The surface our binder covers is a stretch of beta strands and neighbouring loops on a glyoxalase-like domain protein from Actinomycetes. Across it lies the first helix of a 72-residue minibinder. Every structure and every binding outcome that follows is a computational prediction, not a measurement.

Here is the target: MIGLSVDSLGDRRTLVPIKQLDNIGIAVKDVRRAAEFFRDKVGLPVELSLAGEPPSAQVTTGSQYLYVFEVKSSAAAAERHSDLIGNPPGFDHVSFTVDNVDQTYRELRDRGVAFDSEPVTEEAWGIRMAGFRDPEDNSYFLVQTLAPQ

And here is the starting binder: MAGLTPEEKYQRQMYMYYSLLLMTIIMIMGAERRLRESGDERERERLRRKLRHLYRRKRIVIRLIEELEAAH

Predicted structure:
């Protein structure tokens, strides 16, 4: 519920909260390859724009999207490793909620997605995940919250 | 967020810690597999460094879970 309250009569402050994540920007070396990966292997809607500046792709995930854009950095790319622990401080990964992580894992694996392992369950909090990488070694997770039984 | 009860805050924090633990375990499994498969010594050394960091992270997250549980 929006916390608009007119009970604060002398101060008509409106709460202007952050509503939700709109997008995440991802700089890549090869936006066509990244776009094709998300479209053809992960199965997400993609709008690719190679004529723009920079060349970019919009990958839709629910109400949000990934804004993937091409950069021509050479020295900065050498300083940023694809492994999650070796990178400078910054964004670490993206997680996607799925209804059935085992089914999604099998479908994506069969399409050629490189997974770190088969899905793994953390029993104490009922979380089941699988981790995969894109062609530039960025990390993503599929996440299923298991219902209490 | 304002309005969360102490129990709700506890549940959210534990979910985040266990998610991070699981992600760390998955990353360890992937890095160990890549290390077994790699014949490139530069890649192998990078993977060994990555594994040292991941195992340290795993220990830290386990400690954070234990501390939060004990404080609850």
């Amino acid at each position: 519920m929006i916390g608009l309250s007119v009970d604060s009569l002398g101060d008509r402050r409106t709460l202007v909260p952050i509503k939700q994540l709109d997008n995440i920007g991802i700089a890549v070396k090869d936006v066509r390859r990244a776009a094709e990966f998300f479209r053809d292997k992960v199965g997400l809607p993609v709008e690719l724009s190679l004529a723009g500046e920079p060349p970019s792709a919009q990958v839709t995930t629910g109400s949000q999207y990934l804004y993937v854009f091409e950069v021509k950095s050479s020295a900065a790319a050498a300083e940023r490793h694809s492994d999650l622990i070796g990178n400078p401080p910054g964004f670490d990964h993206v997680s996607f909620t799925v209804d059935n992580v085992d089914q999604t894992y099998r479908e994506l694996r069969d399409r050629g997605v490189a997974f770190d392992s088969e899905p793994v369950t953390e029993e104490a909090w009922g979380i089941r995940m699988a981790g995969f990488r894109d062609p530039e070694d960025n990390s993503y997770f599929l996440v299923q919250t298991l219902a209490p039984q | 967020m304002a309005g969360l009860t102490p129990e709700e805050k506890y549940q959210r924090q534990m979910y985040m810690y266990y998610s991070l633990l699981l992600m760390t375990i998955i990353m360890i499994m992937g890095a160990e597999r890549r290390l077994r498969e790699s014949g490139d010594e530069r890649e192998r050394e990078r993977l060994r460094r990555k594994l040292r960091h991941l195992y340290r992270r795993k220990r830290i997250v386990i400690r954070l879970i234990e501390e939060l549980e004990a404080a609850h």

Each candidate is made from the best design so far and compared with it, and every substitution is in the binder.

We begin with Y18→E and L22→I. In the first helix, Y18 rests against the target's E122, A124 and W125, while L22 lies over its V120, T121, E122, I127, R128 and M129. Given this pair, the binder is predicted to bind far worse. No reliable bound arrangement emerges, so we have no new contacts to inspect. A glutamate beside the target's E122 may be repelled, though either change could be responsible. We keep the starting design.

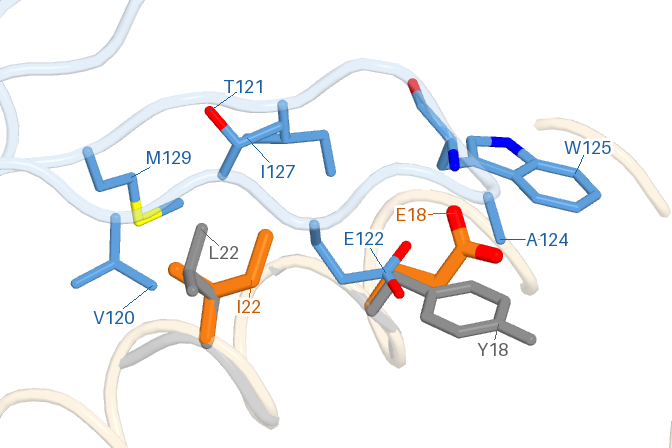
L22→I and Y18→E on the earlier pose, with old side chains gray, new ones orange, and target residues, including V120, E122, W125 and M129, blue. Throughout, dashed lines are the polar contacts of just the one model drawn; a bond that most other predictions lack is treated as absent in the text.

Next come Q11→I and I26→T. Q11 only grazes the target's W125, whereas I26 nestles among its D116, V120, M129 and F141. Binding drops sharply, per the model, and the binder's placement becomes uncertain. Threonine puts a hydroxyl into a largely greasy patch, which is a plausible cause.

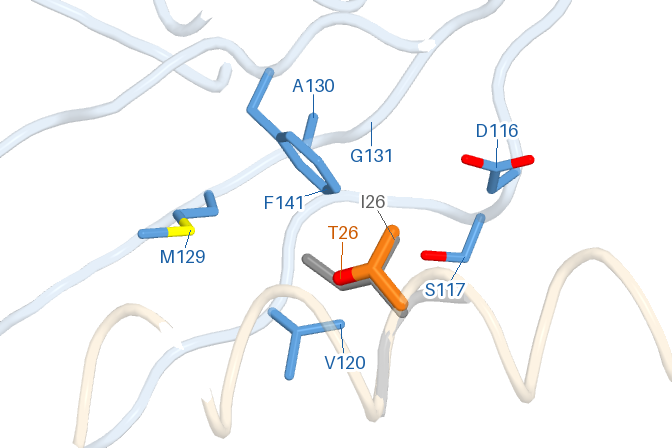
I26→T on the earlier pose, near target D116, V120, M129 and F141.

Now take Y15→H and Y18→M. Both tyrosines touch the target's W125, with Y15 also reaching its I127, and Y18 its E122 and A124. This sequence is predicted to bind much more loosely, with no convincing complex. Replacing both rings at once may leave too little surface against that tryptophan.

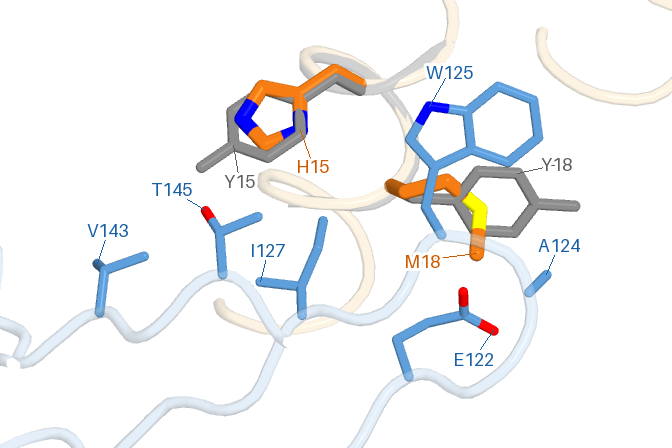
Y18→M and Y15→H on the earlier pose, beside target E122, W125 and I127.

Another candidate pairs Y18→E with L22→S, changing the tyrosine beside the target's W125 and the leucine over its V120, I127 and M129. In this variant, predicted recognition is far poorer. The model cannot settle where the binder sits, perhaps because a charge and a small polar group are poor partners for those nonpolar side chains.

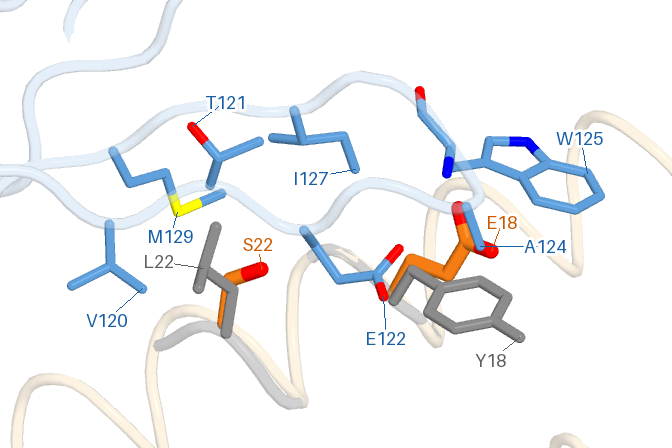
L22→S and Y18→E on the earlier pose, with target V120, E122, W125 and I127.

What about M14→Y with R33→T? M14 leans on the target's W125, and R33 hydrogen-bonds to the backbone of its F115. If these are applied, binding is expected to fall steeply. There is no dependable structure to read, but tyrosine might crowd the tryptophan, or threonine might be too short to reach the backbone.

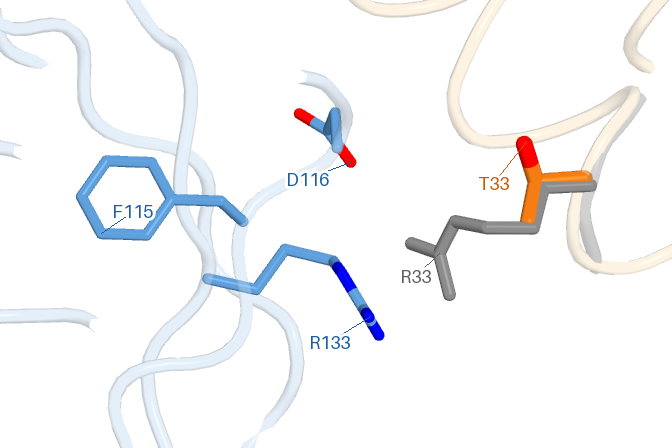
R33→T on the earlier pose, near target F115, D116 and R133.

Still on the starting design, consider Y18→I and S19→T. Y18 meets the target's E122, A124 and W125, and S19 just brushes its I127 and M129. The computed call: far better. The binder shifts, with I18 now against the target's E122, W125 and I127, and T19 against its M129. Binder Y10 picks up target W125, I26 reaches target A130, and K50, in the second helix, forms a salt bridge with target D83. Meanwhile Y15 leaves target W125, and L22 leaves target R128. The compact, branched side chains may let the helix seat more snugly. Both substitutions are carried forward.

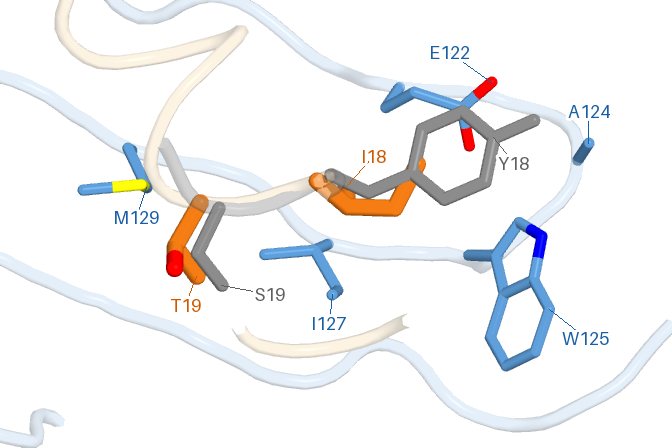
Y18→I and S19→T, with target E122, W125, I127 and M129.

On that background we have I26→K and K50→S. I26 sits among the target's D116, V120, M129, A130 and F141, and K50 pairs with its D83. With these changes, the binder is expected to bind far worse, and it finds no clear resting place. Burying a lysine is probably costly, and giving up the salt bridge could add to that.

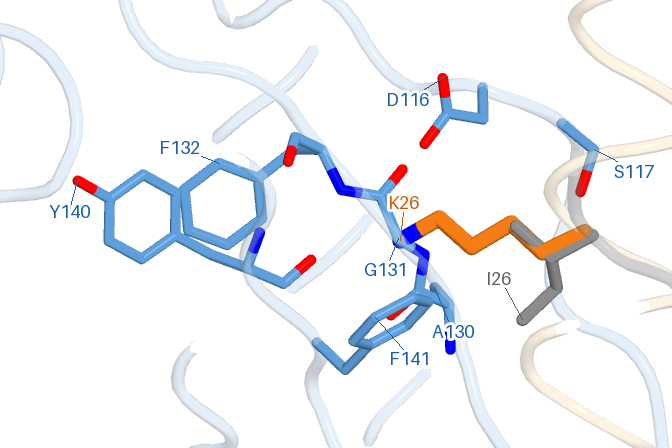
I26→K on the earlier pose, near target D116, A130 and F141.

Then come L20→F and I26→V. L20 skims the target's L84, and I26 fills the patch we just saw. Binding drops, per the model. F20 makes no lasting contact, while V26 keeps the target's D116 and F141 but loses its V120, M129 and A130. Valine is one carbon smaller, and that lost reach seems the likelier explanation.

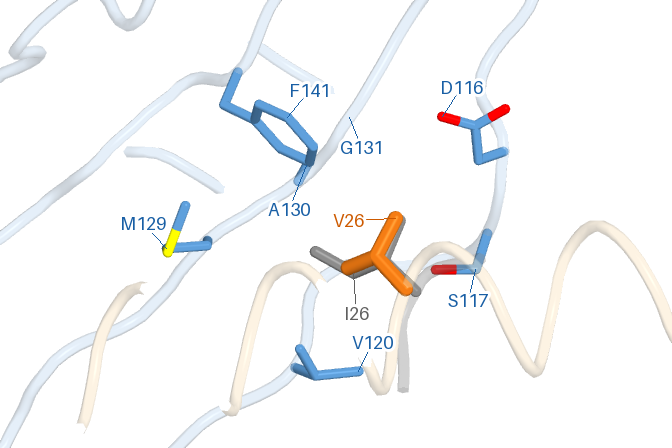
I26→V, with target D116, V120, M129, A130 and F141.

The next candidate carries Y10→E and L54→R. Y10 lies against the target's W125, and L54, in the second helix, against its I85. This sequence is predicted to bind about as tightly as before. E10 has no stable partner, and binder Q11 also loses the tryptophan, but R54 forms a salt bridge with target D83. Gain and loss may cancel, or both may be minor. Neither substitution is kept.

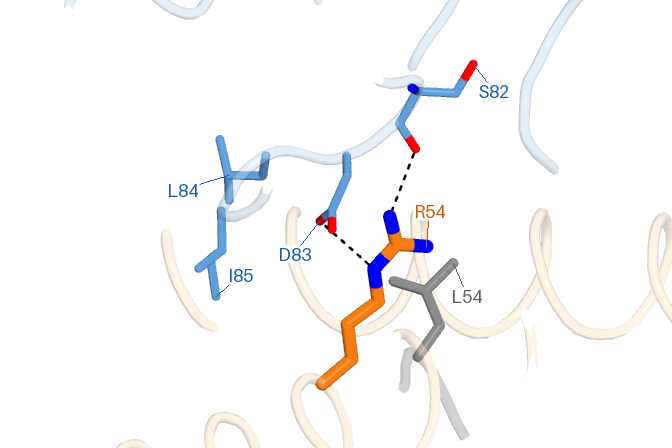
L54→R beside target S82, D83, L84 and I85.

Now to M14→I and G30→I. M14 touches the target's W125, and G30 sits just within reach of its D116. Here, modelled recognition is far poorer, and no trustworthy complex forms. Glycine may be what lets the helix pass so close, leaving no room for isoleucine, although the change at position 14 could matter too.

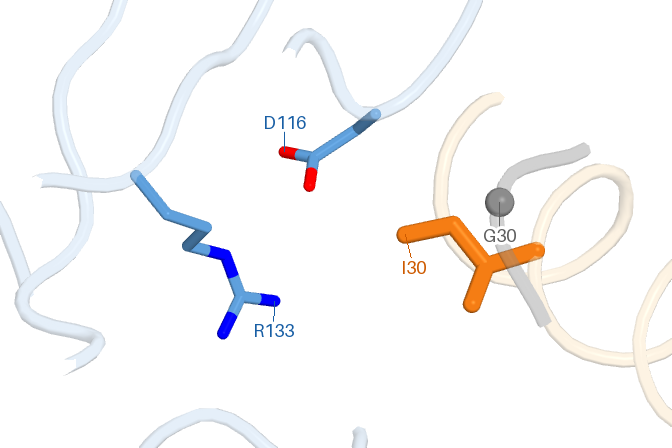
G30→I near target D116 and R133.

Suppose we make L22→R and M23→H. L22 spans the target's V120, T121, E122, I127 and M129, and M23 contacts its H93, M129 and F141. Apply these, and predicted binding goes down a long way. The binder has no well-defined position, presumably because this mostly hydrophobic centre offers little to repay stripping water from polar groups.

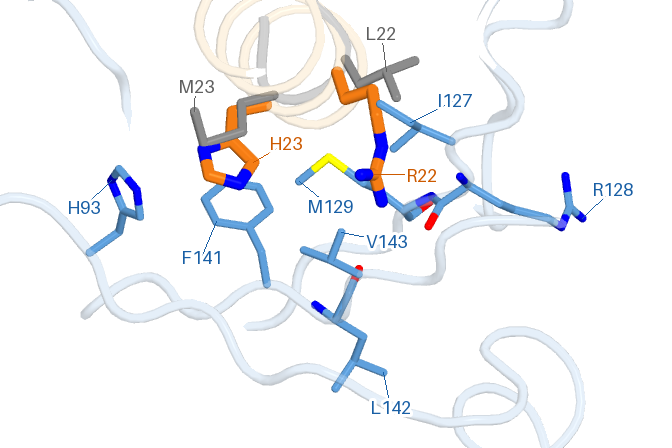
L22→R and M23→H on the earlier pose, with target H93, I127, M129 and F141.

Next are Y15→L and T19→L, where Y15 rests on the target's I127 and T19 on its M129. The predicted call: worse. L15 hardly reaches that isoleucine, and L19 contacts it in place of the methionine. Both newcomers are hydrophobic, which suggests that shape matters here as well as greasiness.

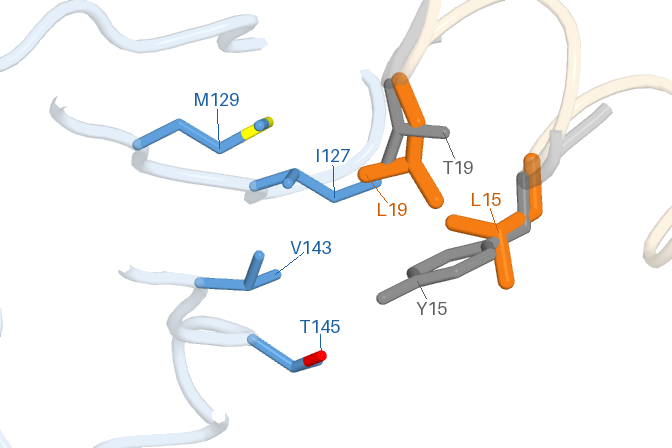
T19→L and Y15→L, with target I127, M129, V143 and T145.

With I18→Y and L68→A, the original tyrosine returns. I18 touches the target's E122, W125 and I127, while L68 has no regular contact. Given these substitutions, the binder is predicted to bind worse. Y18 regains target A124 but loses target I127, and binder L22 slips off target T121. Since position 68 stays off the interface, this points to isoleucine at 18 as part of the earlier gain, though it does not isolate it.

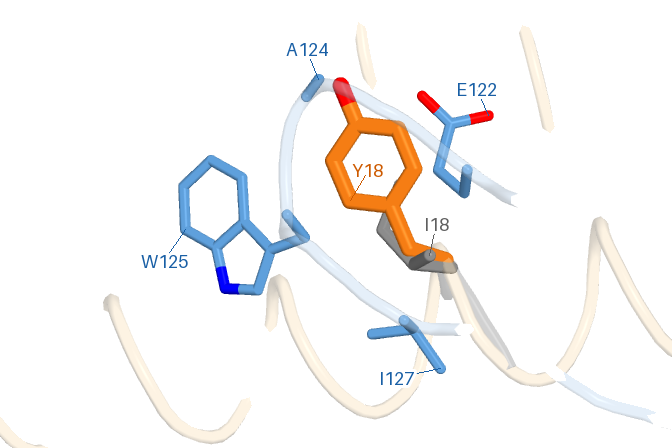
I18→Y, with target E122, A124, W125 and I127.

Take M16→Q together with M29→L. M16 has no consistent partner on the target, and M29 lies against its S117 and V120. Binding rises, per the model. Q16 remains off the interface, L29 keeps only the serine, and binder R57 gains a hydrogen bond to the backbone of target L84. That bond may help, but the contacts at the substituted positions do not explain the gain. This becomes the best design so far.

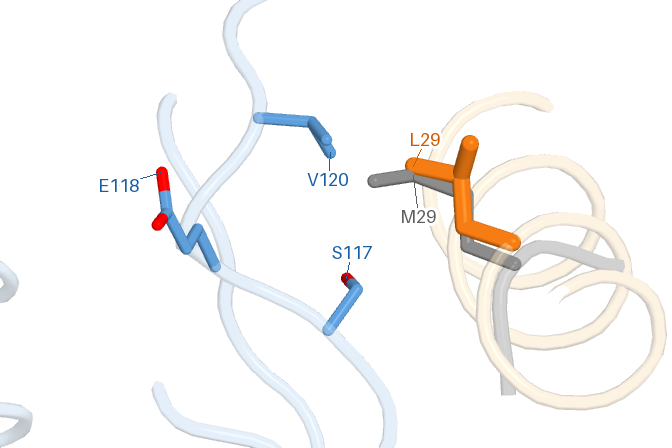
M29→L beside target S117, E118 and V120.

From there we try L20→V and L68→E, at two leucines that make no sustained contact in this design. The sequence is predicted to bind with much the same tightness. Neither new side chain engages the target, which probably explains the indifference, and neither is retained.

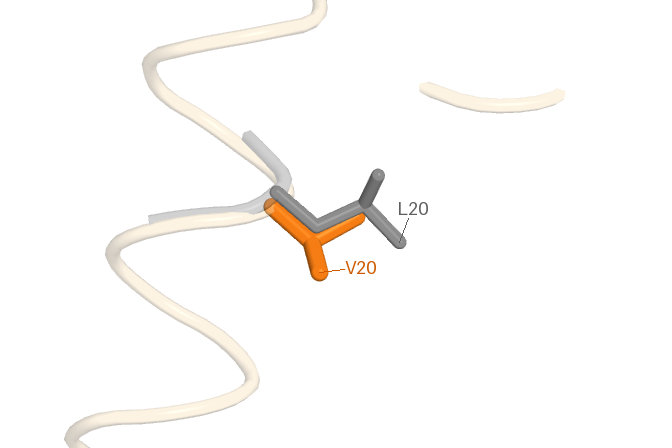
L20→V, with no target residue near enough to draw.

Now I26→V comes with R33→A. I26 occupies its patch around the target's M129 and F141, and R33 at this stage hydrogen-bonds to the backbone of target D116. In this variant, predicted recognition is poorer. V26 again loses the target's V120, M129 and A130, and A33 is out of contact. Binder I25 picks up target V120, but binder M27 and R57 come away from target L84. The repeated pattern suggests that valine underfills the site.

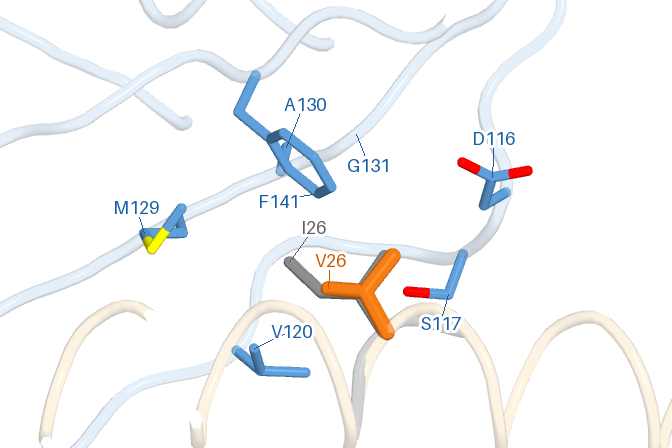
I26→V among target D116, V120, M129 and F141.

Consider L54→F with L68→E. L54 touches the target's I85, and L68 stays clear of the interface. If these are applied, binding is expected to go up. F54 covers both D83 and I85 on the target, E68 finds no partner, and binder E69 gains a hydrogen bond to target W125. The gain comes despite lost hydrogen bonds from binder G30 and R33 to target D116, and from R57 to target L84. Because L68→E also appeared in a neutral candidate, the broader ring at 54 is the likelier cause. Both substitutions are kept.

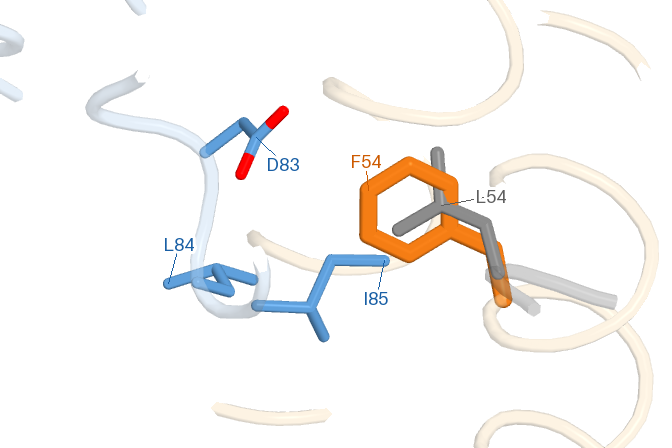
L54→F beside target D83, L84 and I85.

Then we have L22→Q and L29→V. L22 lies across the strands bearing the target's V120, I127 and M129, and L29 touches its S117. The computed call: far worse. The bound geometry is too uncertain to interpret. Glutamine is near leucine in size but polar, so lost hydrophobic packing is a reasonable guess, and valine may also weaken the helix.

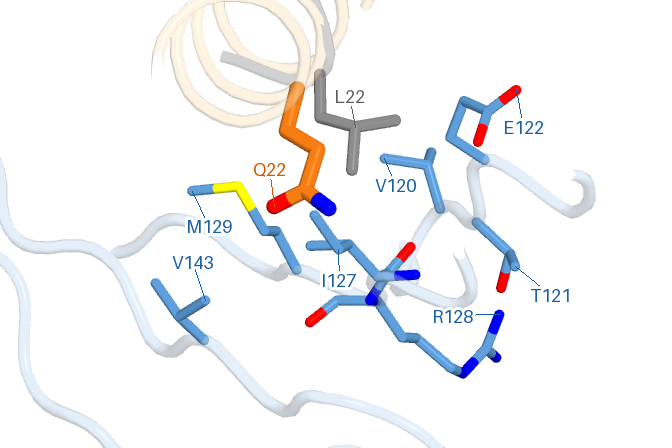
L22→Q on the earlier pose, with target V120, E122, I127 and M129.

The best design overall therefore carries M16→Q, Y18→I, S19→T, M29→L, L54→F and L68→E. It is predicted to bind far better than the start, with a confidently modelled interface.

Here is its sequence: MAGLTPEEKYQRQMYQYITLLLMTIIMILGAERRLRESGDERERERLRRKLRHFYRRKRIVIRLIEEEEAAH

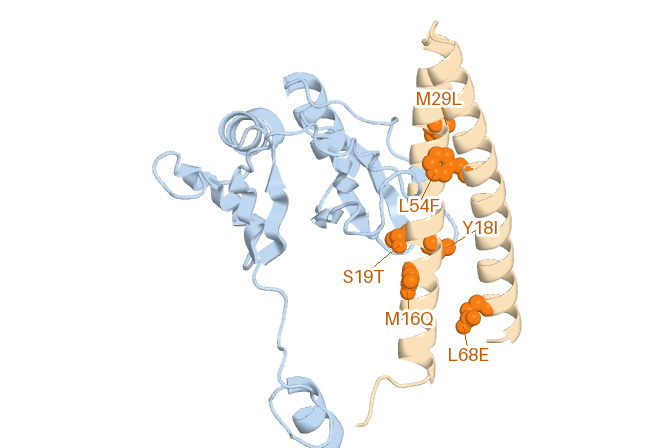
The whole final complex, with the target pale blue, the binder pale orange and the side chains that differ from the start as orange spheres.

So what does this target want? The predictions favor a hydrophobic stripe along the binder's first helix, with L22, M23, I26 and M27 covering the target's V120, I127, M129 and F141. Beside it they favor compact, branched residues, isoleucine at 18 and threonine at 19, while Y10 and M14 meet the target's W125 and Y15 meets its I127. On the second helix, they favor a lysine at 50 to pair with target D83, and a broad nonpolar ring at 54 over that aspartate and target I85. Leucine at 29 and glutamine at 16 are favored as a pair, for reasons that remain unclear.

As for what to avoid, remember that the substitutions all come in pairs, so blame is an inference. Still, the predictions consistently go against candidates with polar or charged residues at binder positions 22 or 26, valine at 26, or glutamate at 18, and they give some reason to leave position 30 small. Above all, they favor nonpolar side chains shaped to fit the target's strands, with charge pairing left to the rim.